# Fitting a nanobody to the edge of a ferredoxin strand

An exposed β-strand poses a chemical problem: its backbone needs precisely placed hydrogen-bond partners, while its side chains mix charge with hydrocarbon. Here the strand lies beside a helix in a bacterial 2Fe-2S ferredoxin-type domain-containing protein. Nobody measured binding; all structures and outcomes are computed predictions.

Target sequence: MTMVTFISADGENRLEVDAPAGAVLLEVAQAAGQPLEGTCEGQMACSTCHVIVDAADFDRLPRASEDEEDMLDLAAAATRTSRLACQIILSEQLDALTVRIPGEFNNMQGM

Starting nanobody: QVQLVESGGGLVQAGDSLRLSCAASGRTFSTYTMGWFRQALGKEREFVAVIHGKRDSTYYTDSVKGRFTISRDNAKNTVYLQMNSLKPEDTAVYYCARIENPYVIISTSEDQYAYWGQGTQVTVSS

The two are predicted to dock like this:
């Protein structure tokens, strides 16, 4: 079991759920009513399932593929710890995972 | 059928304490996450505190941290909200609520809560 925490873009909303090993993070988020789109149905053809992984958890995940990194370059508000939720599979070794759901507003860190 | 009944509200002075109670019906009380929300006159209902049924997991909105404590007594099917150091800004109708999804541990969003009590009024005079 992995305890998955979803935090809204503004930090005002928090949702914690239990998810089994082998679950795909996108499917966990959608089942919990989180506002993540998977318009490419997990085929990594878009960046609509973009999440920002908590820094403490980021290095515990397998590295993103080059294709995932390319798609993240198209995502609004992507950061160093951004991942695509459709590419994150919860392992038995992962006891917890915290992610933030980015907003659609693209105010490039105050540029 | 799940019913939630709040009690313990009233009129108090700033700095006072109150304890709210929420009696729940149903056979699986200890499984479900329970929360408290409040609605001040003219405002939208807002999250206050939440407690999971079996885990030692609680969460509070920032304005009540350190002053309010949520607890539960599974033998009595009751959730409590101990409110200390009350302020006039805490004046609201307080609602008890229950999450139906047993896999949700903590939620601050109203849309996860399927069952709601009718509310109890708390008024804090300055």
């Amino acid at each position: 079991m992995t305890m998955v925490t979803f935090i809204s873009a503004d930090g005002e909303n928090r949702l914690e759920v239990d998810a089994p090993a082998g679950a795909v993070l996108l499917e966990v988020a959608q089942a919990a009513g989180q506002p993540l789109e998977g318009t490419c149905e997990g085929q990594m053809a878009c960046s609509t399932c973009h999440v920002i992984v908590d820094a403490a958890d980021f290095d515990r995940l397998p590295r993103a593929s080059e294709d995932e990194e390319d798609m993240l370059d198209l995502a609004a508000a992507a950061t160093r710890t951004s991942r695509l939720a459709c590419q994150i599979i919860l392992s038995e070794q992962l006891d917890a995972l915290t992610v933030r759901i980015p907003g659609e507003f693209n105010n490039m860190q105050g540029m | 059928q799940v019913q939630l009944v709040e009690s313990g509200g009233g009129l108090v002075q700033a700095g006072d304490s109150l304890r709210l109670s929420c009696a729940a019906s149903g056979r699986t009380f200890s499984t479900y996450t329970m929360g408290w929300f409040r609605q001040a006159l003219g405002k939208e209902r807002e999250f206050v505190a939440v407690i999971h049924g079996k885990r030692d997991s609680t969460y509070y909105t920032d304005s009540v941290k350190g002053r309010f404590t949520i607890s539960r007594d599974n033998a009595k099917n009751t959730v409590y909200l101990q409110m200390n150091s009350l302020k006039p800004e805490d004046t609201a109708v307080y609602y008890c609520a229950r999450i139906e999804n047993p896999y949700v541990i903590i939620s601050t969003s109203e849309d996860q809560y399927a069952y709601w009590g009718q509310g109890t009024q708390v008024t804090v005079s300055s």

Numbering is sequential along each chain rather than by an antibody scheme. The binder's CDR3 loop runs along target residues R14 to D18, assisted by CDR2. Every substitution is in the binder, and each mutant is built from and compared with the best design so far, called the reference.

## The middle of CDR3

The first mutant combines Y59->G, I105->Y and I106->F. In CDR2, Y59 rests on target R14. I105 touches target M3, E16, V17 and D18, and both isoleucines form backbone hydrogen bonds with E16. The change is predicted to hurt binding badly. No reliable complex emerges, so crowding by the new rings is only a guess.

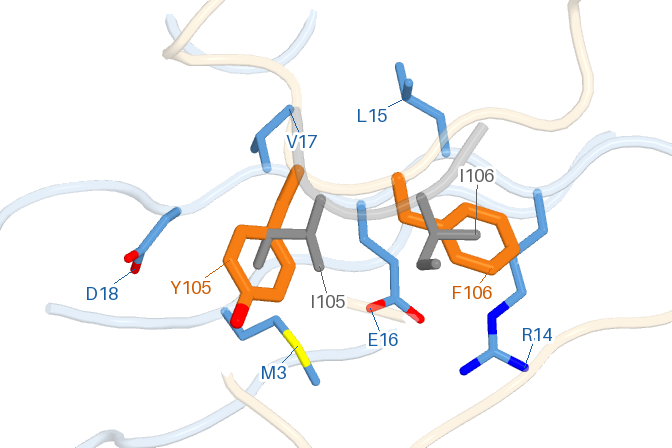
I105->Y and I106->F near target M3 and R14 to D18, with old side chains gray, new ones orange and target residues blue. Only one of the repeated predictions is pictured each time, with dashes for its possible hydrogen bonds; the text follows the consensus of the predictions, so the two can differ.

Next come V104->W, I106->F and S107->N. V104 contacts target L15, I106 lies along target E16, and S107 grazes target R14 and L15. This mutant falls far below the reference in predicted binding. Its placement is uncertain; tryptophan may be too large for the space beside L15.

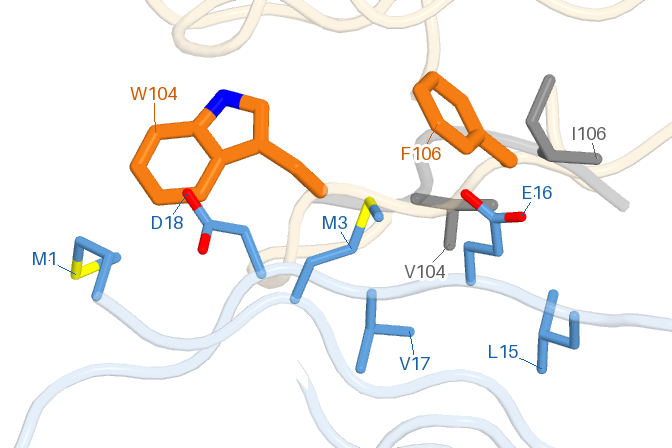
V104->W and I106->F near target M3 and L15 to D18.

Y103->F, V104->I and I106->F alter the backbone partner of target D18 and the residues against target L15 and E16. The predicted grip tightens, and this mutant becomes the reference. F103 gives up the backbone bond and settles among target V17, V28, A31 and A32. I104 reaches A32 as well as L15, while F106 keeps the E16 backbone bond and touches target R14. Elsewhere, binder N101 bonds to the target A31 backbone, and binder S107 and S109 meet target L15 and N13, respectively. Removing tyrosine's hydroxyl plausibly suits the ring to a nonpolar patch, though the substitutions share the credit.

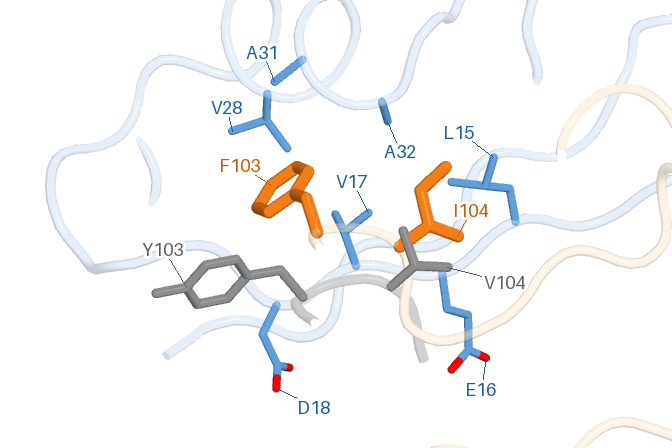
Y103->F and V104->I beside target L15, V17, V28, A31 and A32.

## The two ends of the paired strand

F103->V, F106->Y and S109->K replace the ring in that patch, the ring over target R14 and E16, and the serine against target N13. In predicted binding, the reference has a large advantage. The mutant finds no dependable position, perhaps because valine cannot span the patch.

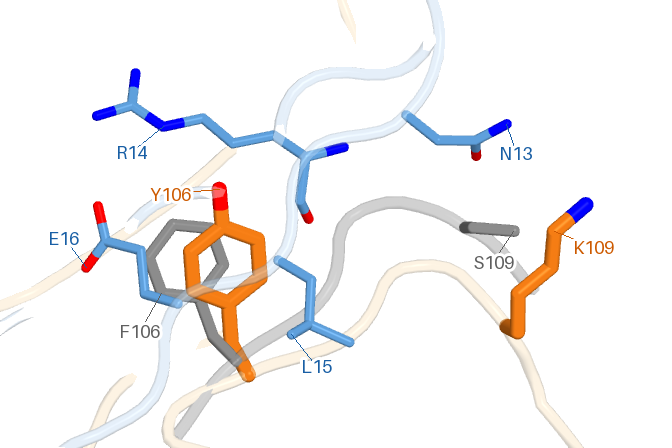
F106->Y and S109->K near target N13 to E16.

T108->Y and Q112->T come together. T108 hydrogen-bonds to target N13 and the R14 backbone, while Q112 leans on target L15. The change sharply weakens predicted binding, leaving the arrangement unresolved. Threonine holds its hydroxyl close to the main chain, and tyrosine probably cannot reproduce that geometry.

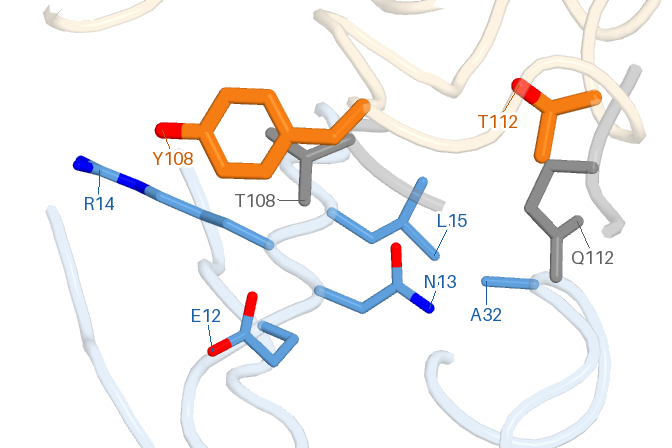
T108->Y and Q112->T near target N13, R14, L15 and A32.

## Around target E16 and D18

K54->S changes a CDR2 residue with no consistent target contact, and F106->S removes the ring over target R14 and E16. The binder bearing both is predicted to outperform the reference and replaces it. S54 still makes no lasting contact, while S106 keeps the E16 backbone bond and adds another hydrogen bond to that glutamate. This may explain the gain, although an indirect effect of S54 remains possible.

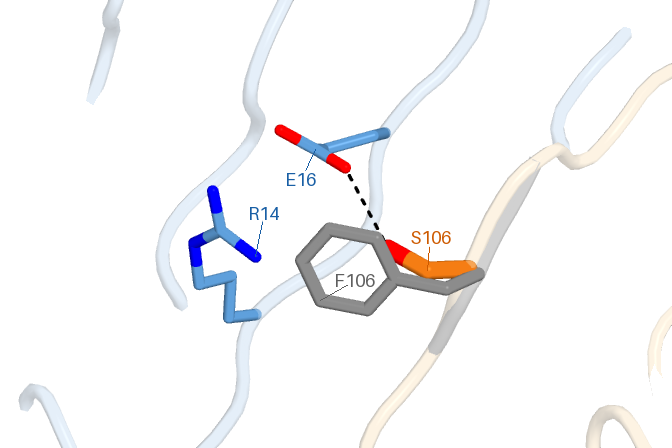
F106->S beside target R14 and E16.

R55->T, F103->M and S107->R alter the salt bridge to target D18, the ring in the nonpolar patch and a contact with target L15. The modelled grip loosens greatly, with no trustworthy structure to inspect. Threonine cannot supply the lost charge, and flexible methionine may fill the patch less well than a ring.

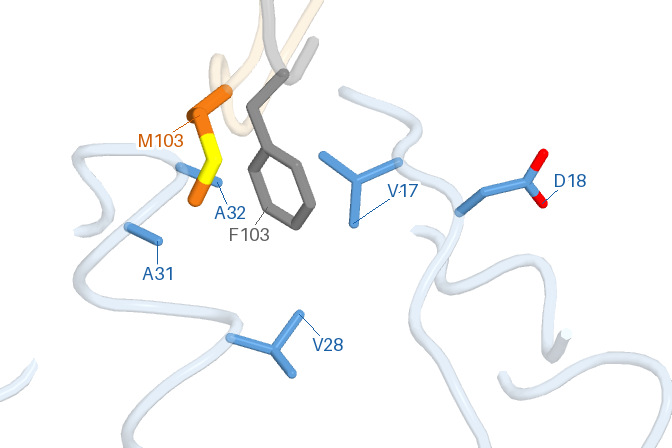
F103->M overlaid on the reference pose, near target V17, V28, A31 and A32.

F103->A and S106->K change the same ring and the serine bonded to target E16. The prediction strongly favors the reference and leaves the mutant's position in doubt. Alanine would leave most of the patch uncovered, a loss that a positive charge near E16 apparently cannot offset.

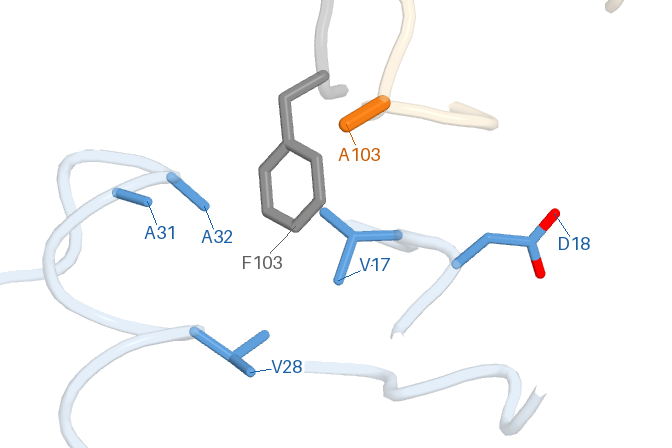
F103->A near target V17, V28, A31 and A32.

I104->R and S106->T replace residues touching target L15 and A32, and target E16, respectively. The change is expected to harm binding severely. No convincing complex forms. Arginine's charge against a nonpolar surface is the likelier culprit, since threonine retains a hydroxyl.

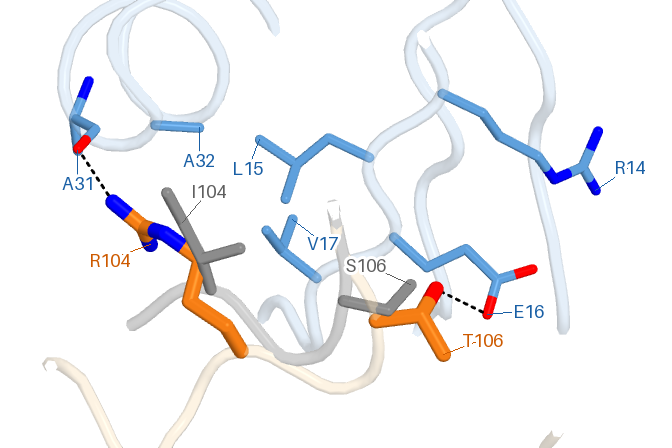
I104->R and S106->T near target L15, E16 and A32.

The next mutant carries S57->R, S106->R and S109->T. S57 in CDR2 has no regular partner, S106 bonds to target E16, and S109 touches target N13. In prediction, it greatly underperforms the reference. Yet R57 forms a salt bridge with target D18, and R106 forms one with E16 while retaining the backbone bond. T109 only brushes N13, and binder I105 loses target M3. These small losses hardly explain the result, but exposed salt bridges can yield little once the costs of shedding water and immobilizing long side chains are paid.

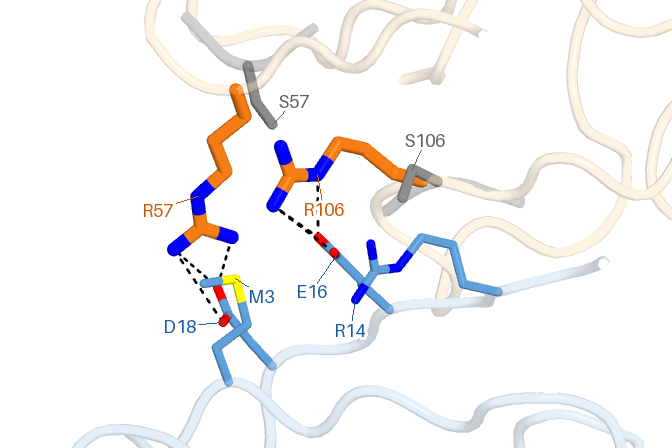
S106->R and S57->R near target E16 and D18.

R55->K, N101->G and S106->G alter side chains bonded to target D18, the A31 backbone and E16, respectively. The predicted hold becomes much looser, and the binder cannot be placed reliably. Lysine preserves the charge, but the glycines remove hydrogen-bonding groups and may make CDR3 too flexible.

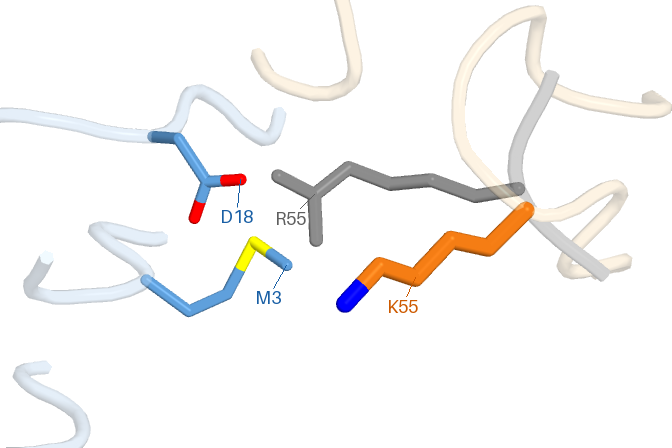
R55->K overlaid on the reference pose, near target M3 and D18.

S106->G now accompanies T108->K, changing the partner of target E16 and the threonine bonded to target N13 and R14. The reference leads by a wide margin in computed binding. The mutant's structure is uncertain; losing both hydroxyls could undermine the strand pairing.

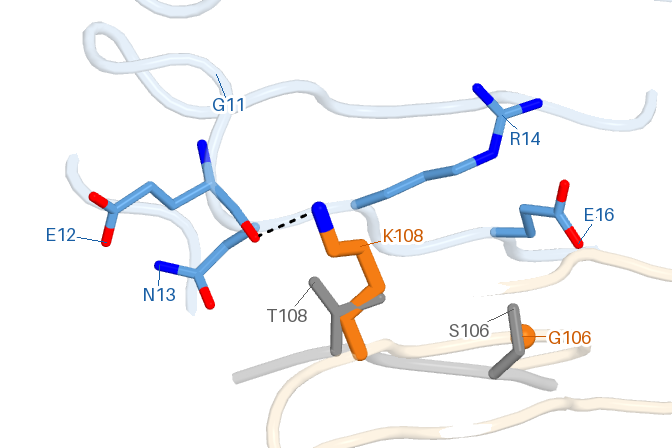
T108->K and S106->G near target N13, R14 and E16.

R55->H, I104->T and T108->Y affect the salt bridge to target D18, the contact with target L15 and A32, and the bonds to target N13 and R14. Predicted binding suffers heavily, and no pose is credible. Any of them could contribute: histidine is mostly neutral, threonine is more polar than isoleucine, and tyrosine is bulky.

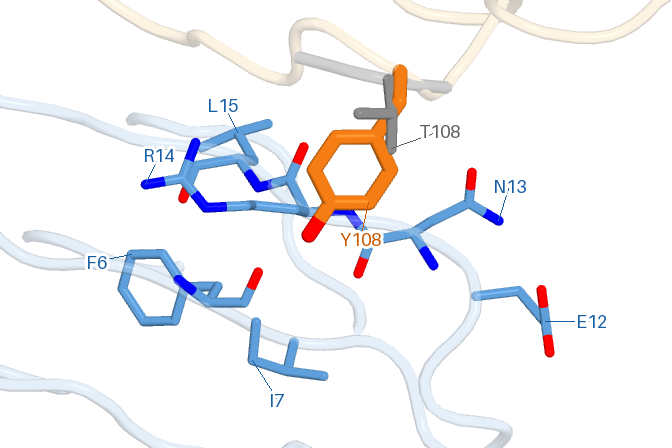
T108->Y overlaid on the reference pose, near target E12 to L15.

## The strand edge and its flanks

I105->E and Q112->E place acids where isoleucine touches target M3 and E16 to D18, and glutamine touches target L15. This binder is predicted to perform far worse than the reference, and its pose shifts. E105 keeps the E16 backbone bond but loses D18, while E112 stays against L15. Binder N101, F103 and T108 lose their contacts with target A31, V28 and N13, respectively. Repulsion from the target's acidic E16 and D18 is a plausible cause.

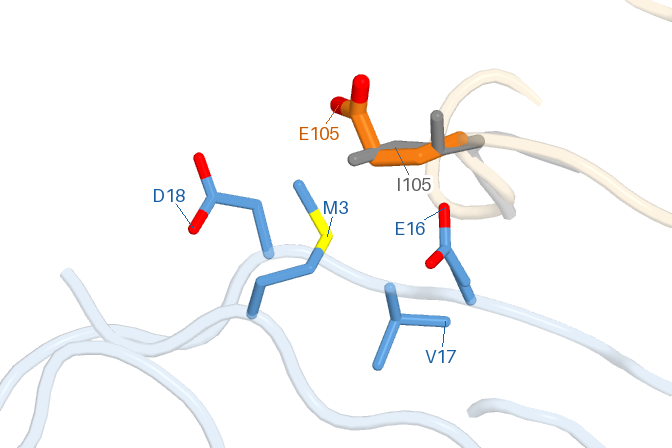
I105->E beside target M3, E16, V17 and D18.

Y59->L, S106->V and S107->T change residues contacting target R14, E16 and L15, respectively. The computed grip tightens, making this the new reference. L59 still meets R14, and V106 trades serine's side-chain hydrogen bond for close contact with E16, keeping the backbone bond. T107 stays on L15 and adds a hydrogen bond to the R14 backbone, although binder I104 loses target A32. Valine and threonine branch at the β-carbon and favor extended strands, which may help. That is no general rule, since the earlier mutant containing T106 fared poorly.

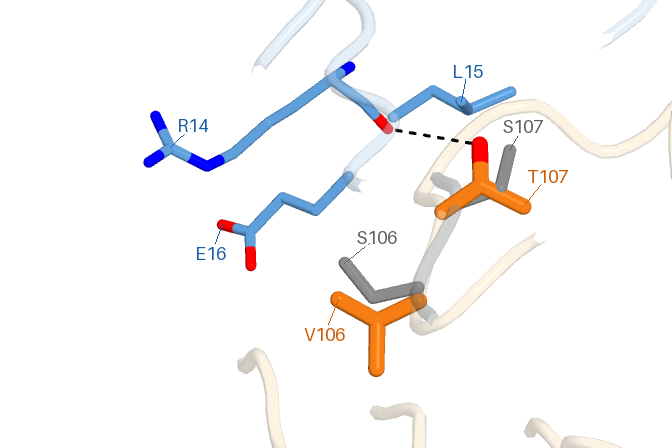
S106->V and S107->T along target R14, L15 and E16.

R55->N and Q112->Y replace the salt bridge to target D18 and a contact with target L15. For predicted binding, the advantage goes overwhelmingly to the reference. N55 has no stable partner, whereas Y112 keeps L15 and hydrogen-bonds to target Q34 and the A32 backbone. Binder F103 regains its backbone bond with D18 but loses target V17 and V28, and binder N101 releases target A31. The new bonds seemingly cannot repay the lost salt bridge and poorer coverage of the patch.

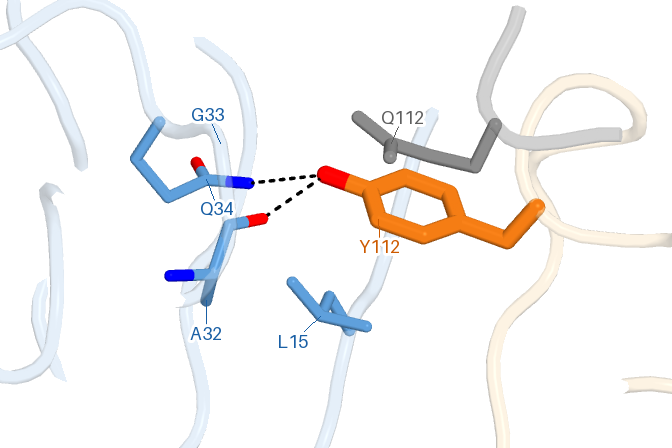
Q112->Y beside target L15, A32, G33 and Q34.

I105->L and T108->R change the isoleucine along target E16 and V17 and the threonine bonded to target N13 and R14. The pair is predicted to damage binding greatly, with no well-defined complex. Both remove β-branching, and arginine also lacks threonine's hydroxyl, but their effects cannot be separated.

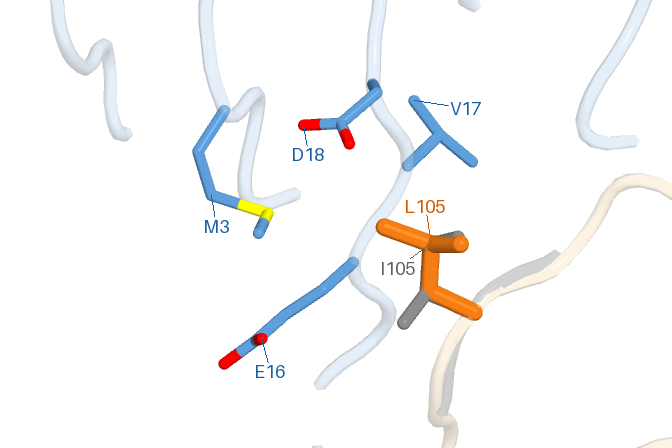
I105->L overlaid on the reference pose, near target M3, E16, V17 and D18.

## What this target wants

The best design is the reference carrying K54->S, Y59->L, Y103->F, V104->I, I106->V and S107->T. It is predicted to bind far better than the start, with a confidently modelled interface.

Final nanobody: QVQLVESGGGLVQAGDSLRLSCAASGRTFSTYTMGWFRQALGKEREFVAVIHGSRDSTLYTDSVKGRFTISRDNAKNTVYLQMNSLKPEDTAVYYCARIENPFIIVTTSEDQYAYWGQGTQVTVSS

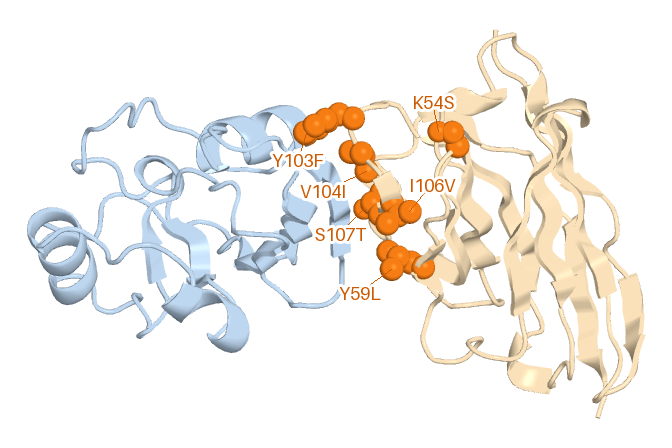
The final complex, with target pale blue, binder pale orange and side chains that differ from the start as orange spheres.

The predictions favor a CDR3 strand whose backbone pairs with target E16 through binder positions 105 and 106, and with target R14 through 108. They favor aliphatic residues at 104 and 105, and threonines at 107 and 108 for short-range hydrogen bonds. Position 106 is more permissive: phenylalanine, serine and valine each appear in an improved design.

Around this strand, the preferred binder has F103 covering target V17, V28, A31 and A32, N101 bonding to the A31 backbone, and R55 pairing with target D18. Binder L59 and Q112 rest against target R14 and L15, respectively.

Because substitutions always come in groups, individual preferences remain inferences. The predictions argue against shrinking F103, replacing R55 or T108, putting acid near the target's acids, and adding long basic side chains to the strand, even where they can form a salt bridge.